Interviewer: The target is CsgH, a chaperone for curli-like amyloid fiber formation, from Rhodobacterales. The binder is a nanobody, and numbering runs sequentially along each chain.

Target sequence: MRRLLSTLGLACTVLMSAGTSTATAQSAAAEISIIPTAQGVEIEGRVIGLDEGEVQAALTIVKSDSGGTSNLTQSRAIGIHRGERHVIGKTTLSIQPGGKLSVELSVTRDGAEIATAVSTFGP

Starting nanobody: EVQLQASGGGLVQAGGSLRLSCAASRSDFSLPLYGWYRQAPGKQRELVASIFISGHTIYPDSVKGRFAISRDNAENTVYLQMNSLKPEDTAVYYCNTQDGNGKDFWGQGTQVTVSS

Predicted complex (target, then binder):
């Protein structure tokens, strides 16, 4: 019998059935960096392509302290390719002692979230 | 352009509960950030709750444990459940969202009055 999958030689054991999984494969990864600066932080959101296609990416920042709340959102459509890294936003914010940050990078395709990262800073 | 319609305010005795709703009139996909804010007379408007697309929530200490924000992306609606209400929660409550370009949209306020 010739199931000549490229996995031949592994006999891995077995049996590689003909169908590849049709389960949703991860198409992208999201990451956030928060780097201290002299008066606050620098925030960068990045999408790493794991397959091919068009996605929407949104970087959302909520900064809060006793004096109020600031919200920033940057989003764009990007074409991803395997192995490519896409910077979605790079923002410098001042932050007072005791301030809090919550940062989300969300990657969606066809209205469904396919990757996310959330990072928080402060008490 | 997003239009927000807030409802659910009213008069309630201390210790009571209210649920606020805010429906967005337009979006074929989830907006990045929803929030509830409140403003009492003579005070600045303050954040009460925020929620990301992921469902991650943010609360100031003054309401943490008493208020809960949630979102229904299929109906483009965000909710604020307010429990254990106190007279100091009396304010006009506003819902807010940002679009993908960071533009803010605000609903009309709904009055919440908590009597002792």
């Amino acid at each position: 019998m010739r199931r000549l999958l490229s996995t031949l030689g592994l006999a891995c054991t077995v049996l590689m059935s003909a169908g590849t999984s049709t389960a949703t494969a991860q198409s992208a990864a999201a990451e956030i960096s928060i780097i201290p600066t002299a008066q606050g932080v620098e925030i960068e959101g990045r999408v790493i392509g794991l397959d091919e296609g068009e996605v929407q990416a949104a970087l959302t920042i909520v900064k809060s302290d006793s004096g109020g709340t600031s919200n920033l959102t940057q989003s764009r459509a990007i074409g991803i390719h395997r192995g490519e890294r896409h910077v979605i936003g790079k923002t410098t914010l001042s932050i007072q002692p005791g301030g809090k940050l919550s940062v989300e990078l969300s990657v969606t395709r066809d209205g469904a979230e396919i990757a996310t990262a959330v990072s928080t800073f402060g008490p | 352009e997003v239009q927000l319609q807030a409802s659910g305010g009213g008069l309630v005795q201390a210790g009571g509960s209210l649920r606020l709703s805010c429906a967005a009139s337009r979006s074929d996909f989830s907006l990045p950030l929803y929030g509830w804010y409140r403003q009492a007379p003579g005070k600045q408007r303050e954040l009460v709750a925020s929620i990301f697309i992921s469902g991650h929530t943010i609360y100031p200490d003054s309401v943490k444990g008493r208020f809960a924000i949630s979102r229904d992306n299929a109906e483009n609606t965000v909710y604020l459940q307010m429990n254990s209400l106190k007279p100091e929660d009396t304010a006009v409550y506003y819902c807010n969202t940002q679009d993908g370009n960071g533009k803010d949209f605000w609903g009309q306020g709904t009055q919440v009055t908590v009597s002792s």

What is the site like?

Designer: It is mostly beta strand, with target valines such as V62 and V118 among polar residues such as N71, T73 and E104. All structures and binding effects here are computed estimates, untested by experiment. Each step is compared with the reference, the best design so far.

Interviewer: What would you expect from swapping L to M at position 33, in the binder's CDR1?

Designer: Probably much weaker binding. L33 rests against target T60, V62 and N71, while methionine leaves no reliable pose. Leucine's branched shape may fit better than a flexible chain.

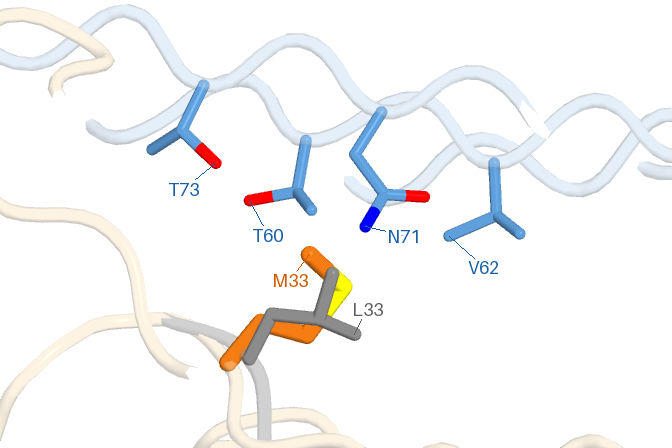
L to M at position 33 near target T60, V62, N71 and T73, with the old side chain gray, the new one orange and target residues blue. Dashes in these pictures mark polar contacts in a single prediction; some don't hold up in repeat predictions, and the text doesn't count them.

Interviewer: True or false: I to R at position 53, in CDR2, loosens binding.

Designer: False; it is predicted to bind far more tightly. The backbone hydrogen bond to target E104 stays, and arginine adds a hydrogen bond to S106 and packing against S106, T108 and E113. Its reach and positive charge seem suited to this polar, acidic patch. This becomes the reference.

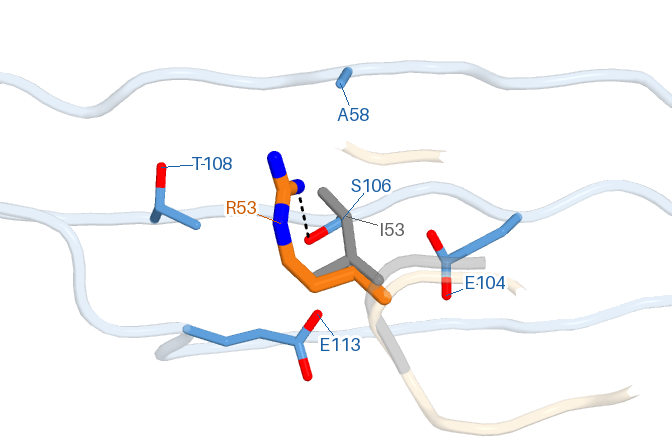
I to R at position 53, with target E104, S106, T108 and E113.

Interviewer: How does F to L at position 52, with N to S at 96, stack up?

Designer: Far behind in the predictions, without a dependable pose. In CDR2, F52 lies across target T60, V62, S102, V103 and E104, whereas N96 in CDR3 only grazes N71. I suspect the lost ring, but the swaps come together.

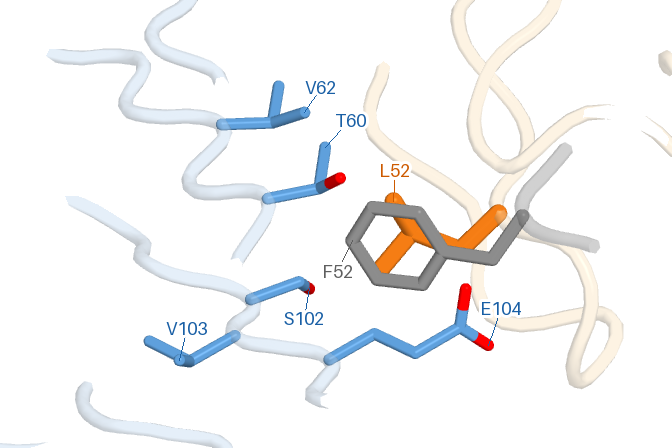
F to L at position 52, with target T60, V62, S102, V103 and E104.

Interviewer: How's binding affected by D to Y at position 99, in CDR3?

Designer: Negatively, in the model. D99 brushes target T73, and tyrosine finds no lasting contact. Neighbouring binder G100 loses its backbone hydrogen bond with target S75, so the swap may disturb the loop.

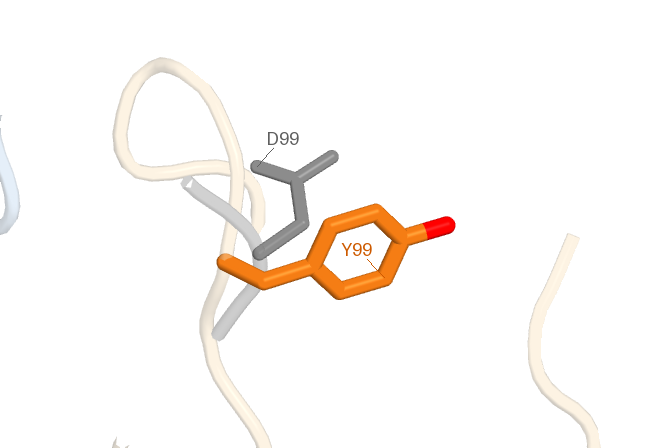
D to Y at position 99, with no target residue close enough to draw.

Interviewer: Characterise the effect of F to H at position 52 with G to L at 102.

Designer: Very unfavourable: predicted binding suffers, and no convincing pose emerges. Histidine puts a smaller, polar ring where F52 covers target V62. Leucine could also crowd CDR3, where G102 just touches target T73. Either might be responsible.

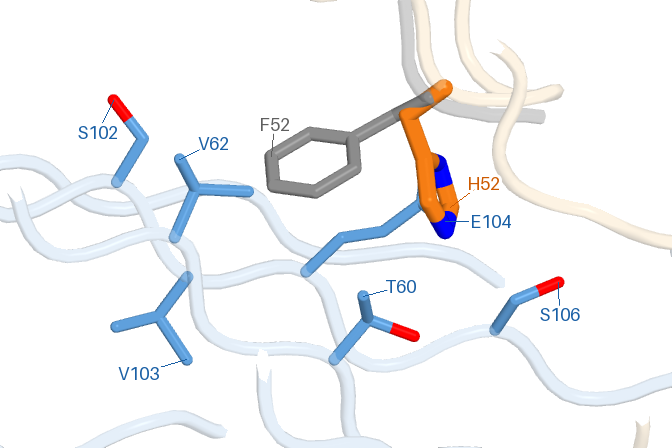
F to H at position 52, overlaid on the earlier pose, with target T60, V62, S102 and E104.

Interviewer: Is binding better after H to Y at position 56, in CDR2, or not?

Designer: Better, by prediction. Both rings pack against target V118, and the larger tyrosine may cover it more fully. Binder Q98 also regains a hydrogen bond to the target's T73 backbone, present in the starting design, though the link to this swap is unclear. Y56 joins the reference.

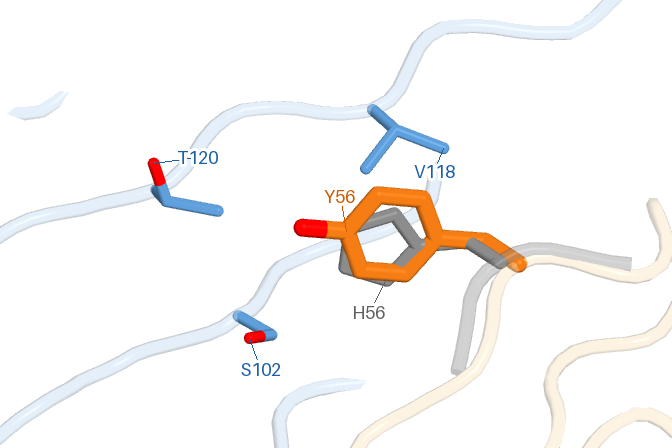
H to Y at position 56, with target S102, V118 and T120.

Interviewer: What would you expect from F to L at position 52 with S to R at 54?

Designer: Probably a large loss of binding, with no trustworthy pose. In CDR2, S54 hydrogen-bonds to target E104 through both backbone and side chain. Arginine's charge suits glutamate, but its bulk may not fit, and the F52 ring is gone too.

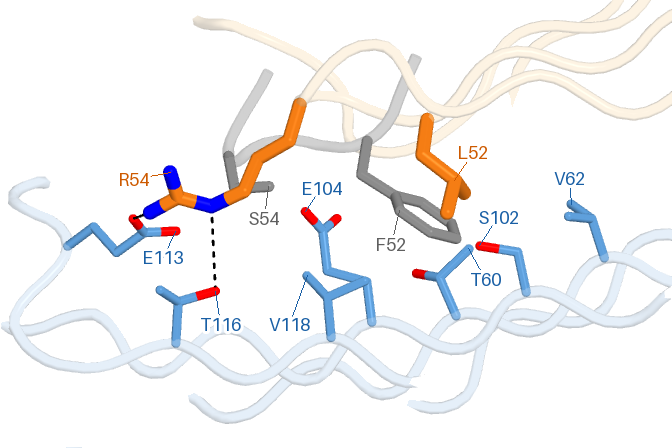
F to L at position 52 and S to R at 54, with target V62, S102, E104 and T116.

Interviewer: True or false: F to A at position 52 with S to G at 54 binds less tightly.

Designer: True, far less tightly as modelled, and the pose is uncertain. The swaps remove both the ring over target V62 and the hydroxyl that bonds to E104, so I can't divide the blame.

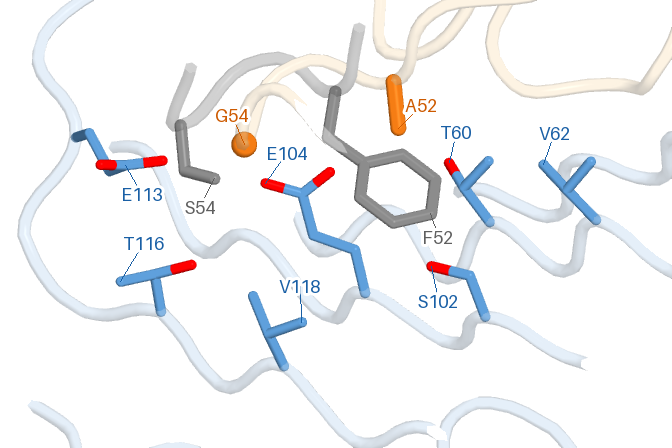
F to A at position 52 and S to G at 54, with target T60, V62, S102 and E104.

Interviewer: How does S to N at position 54 stack up alone?

Designer: Far behind on predicted binding, with no reliable pose. Asparagine can form hydrogen bonds, so polarity seems insufficient. Serine's size and geometry probably matter beside target E104.

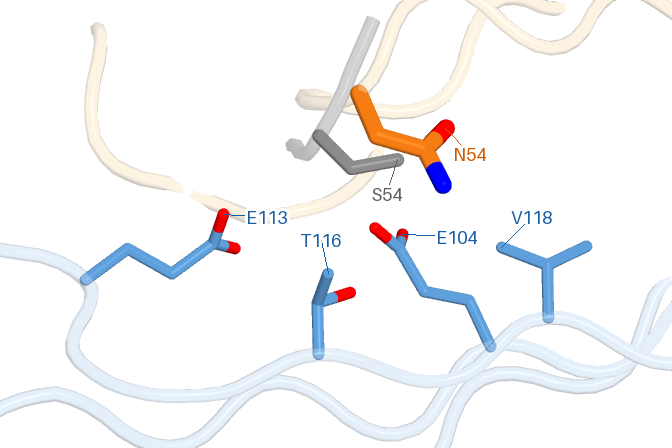
S to N at position 54, with target E104, E113, T116 and V118.

Interviewer: How's binding affected by S to L at position 30 with N to D at 101?

Designer: Positively, the model suggests. In CDR1, S30 has no lasting contact, while leucine grazes target G111. In CDR3, D101 brushes target T73 and S75 just as asparagine does. These faint contacts don't explain the gain or single out either swap. Both enter the reference.

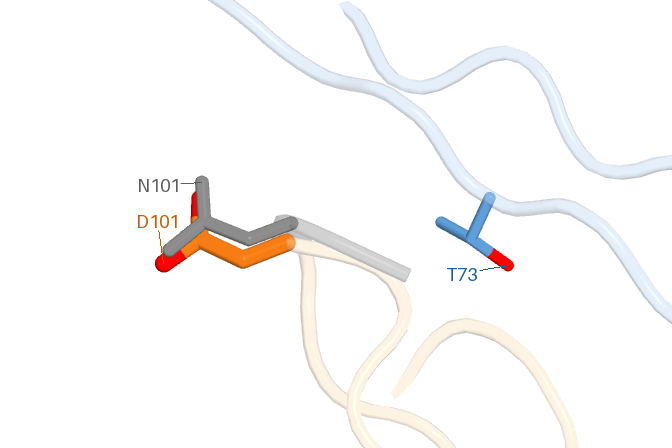
N to D at position 101, with target T73.

Interviewer: Characterise the effect of P to A at position 32, in CDR1.

Designer: Unfavourable: computed binding drops. Proline packs against target T73, whereas alanine only skims T60, T73 and E104. The ring probably provides a closer fit and may stiffen the loop.

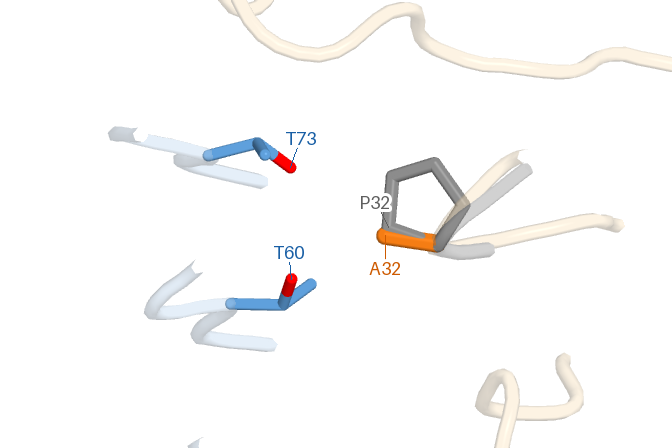
P to A at position 32, with target T60 and T73.

Interviewer: Is binding better after F to A at position 52 with N to R at 96?

Designer: No, it is predicted to be much worse, with no settled pose. Alanine can't span the target surface from T60 to E104 as F52 does, and arginine adds bulk and charge near target N71. Their effects can't be separated.

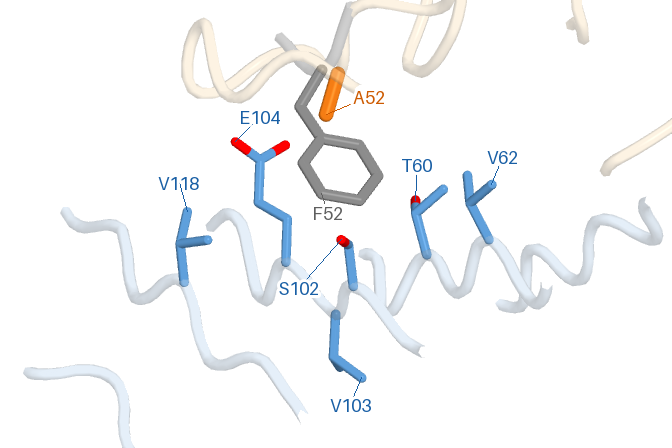
F to A at position 52, overlaid on the earlier pose, with target T60, V62, S102 and E104.

Interviewer: What would you expect Q to K at position 98, in CDR3, to do?

Designer: Probably weaken binding. Glutamine packs against target N71 and hydrogen-bonds to T73's backbone and side chain. Lysine bonds to N71 and lies along N71, L72 and T73, but loses the T73 bonds. An amide both donates and accepts hydrogen bonds, which may suit this strand better than lysine, which only donates.

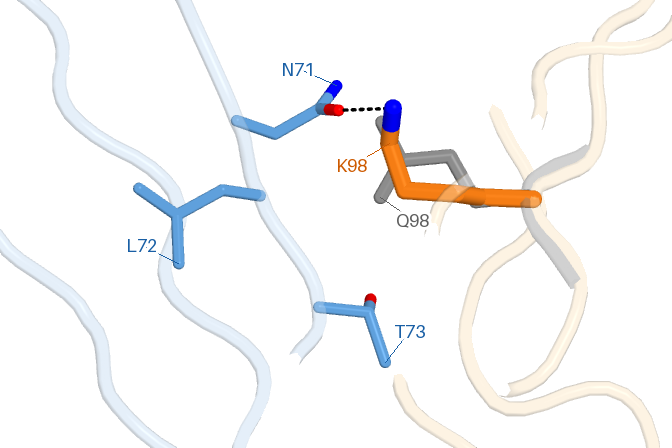
Q to K at position 98, with target N71, L72 and T73.

Interviewer: True or false: L to G at position 33 with R to G at 53 loosens binding.

Designer: True, and greatly, by prediction; no credible pose remains. The binder gives up leucine's packing around target V62 and arginine's contacts with S106, T108 and E113. The glycines may also make both loops floppier.

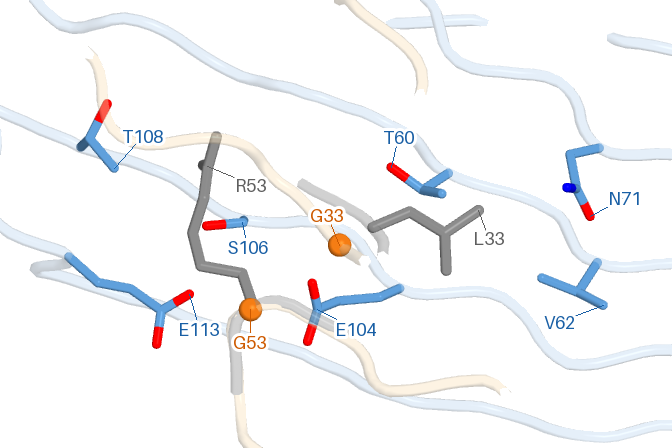
R to G at position 53 and L to G at 33, overlaid on the earlier pose, with target V62, N71, S106, T108 and E113.

Interviewer: How does L to D at position 30 stack up?

Designer: Behind the reference in the model. Aspartate grazes target T108 as well as G111, and binder Q98 gains packing against T73, so the contacts don't explain the drop. A negative charge may be unwelcome near target E113.

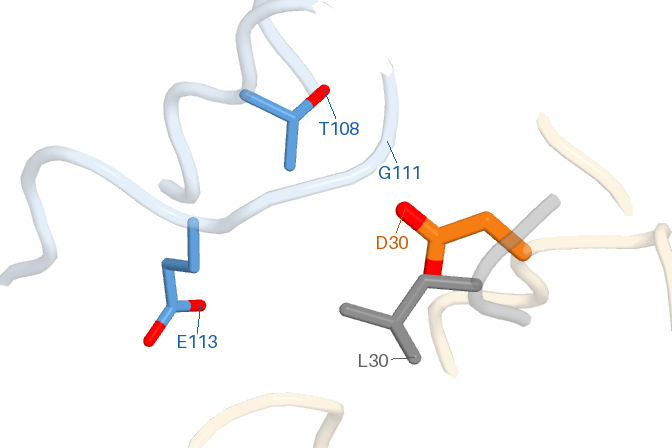
L to D at position 30, with target T108, G111 and E113.

Interviewer: How's binding affected by F to Y at position 52?

Designer: Very negatively, in the prediction, with no dependable pose. Tyrosine adds only a hydroxyl to the ring that sits against target T60, V62 and S102 through E104. I infer a snug fit with little tolerance for extra size or polarity.

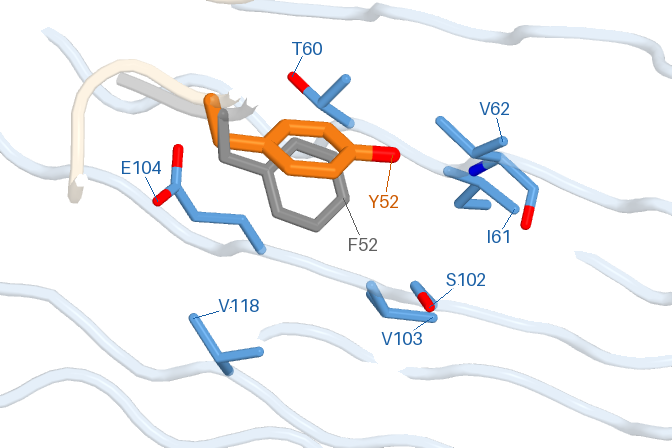
F to Y at position 52, overlaid on the earlier pose, with target T60, V62, S102, V103 and E104.

Interviewer: Characterise the effect of S to I at position 54.

Designer: Strongly unfavourable for modelled binding. Isoleucine keeps the backbone bond to target E104 and packs against E104 and T116, but loses the side-chain hydrogen bond. Binder R53 also loses its packing against target E113. As with asparagine, a larger residue seems to fit poorly.

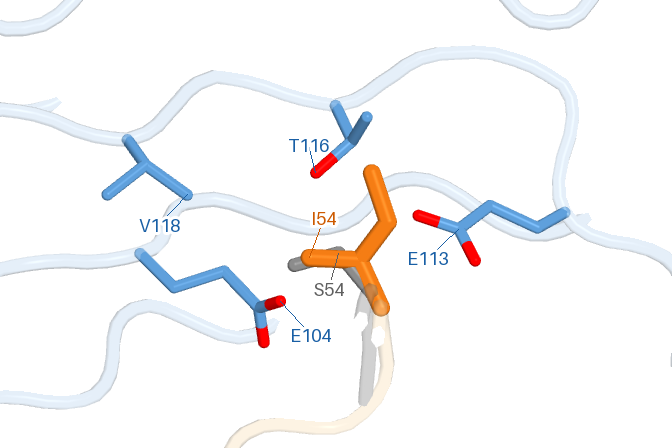
S to I at position 54, with target E104, E113, T116 and V118.

Interviewer: Which design comes out best overall?

Designer: The one carrying L30, R53, Y56 and D101. It is predicted to bind far better than the start, with a confidently modelled interface.

Final nanobody: EVQLQASGGGLVQAGGSLRLSCAASRSDFLLPLYGWYRQAPGKQRELVASIFRSGYTIYPDSVKGRFAISRDNAENTVYLQMNSLKPEDTAVYYCNTQDGDGKDFWGQGTQVTVSS

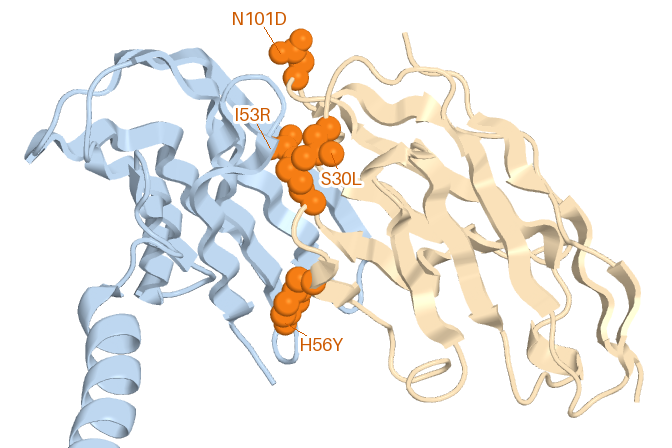
The final complex, with the target pale blue, the binder pale orange and side chains that differ from the start as orange spheres.

Interviewer: So what does this target want from a binder?

Designer: The predictions favor a hydrophobic centre with well-placed polar groups around it. Binder F52 and L33 cover target T60 and V62, with P32 against T73. Small S54 bonds to target E104, long, positive R53 reaches S106, T108 and E113, and aromatic Y56 covers V118 and T120.

On the other side, binder Q98's amide and the backbones of G100 and G102 engage target T73 and S75. Binder Y37, L47 and I58 also contact the target, though no step tests them. L30 and D101 are supported only as a pair.

The predictions argue against replacing F52 or L33, even with close relatives, and against enlarging S54. They also disfavor aspartate at binder position 30, alanine at 32, lysine at 98 and tyrosine at 99.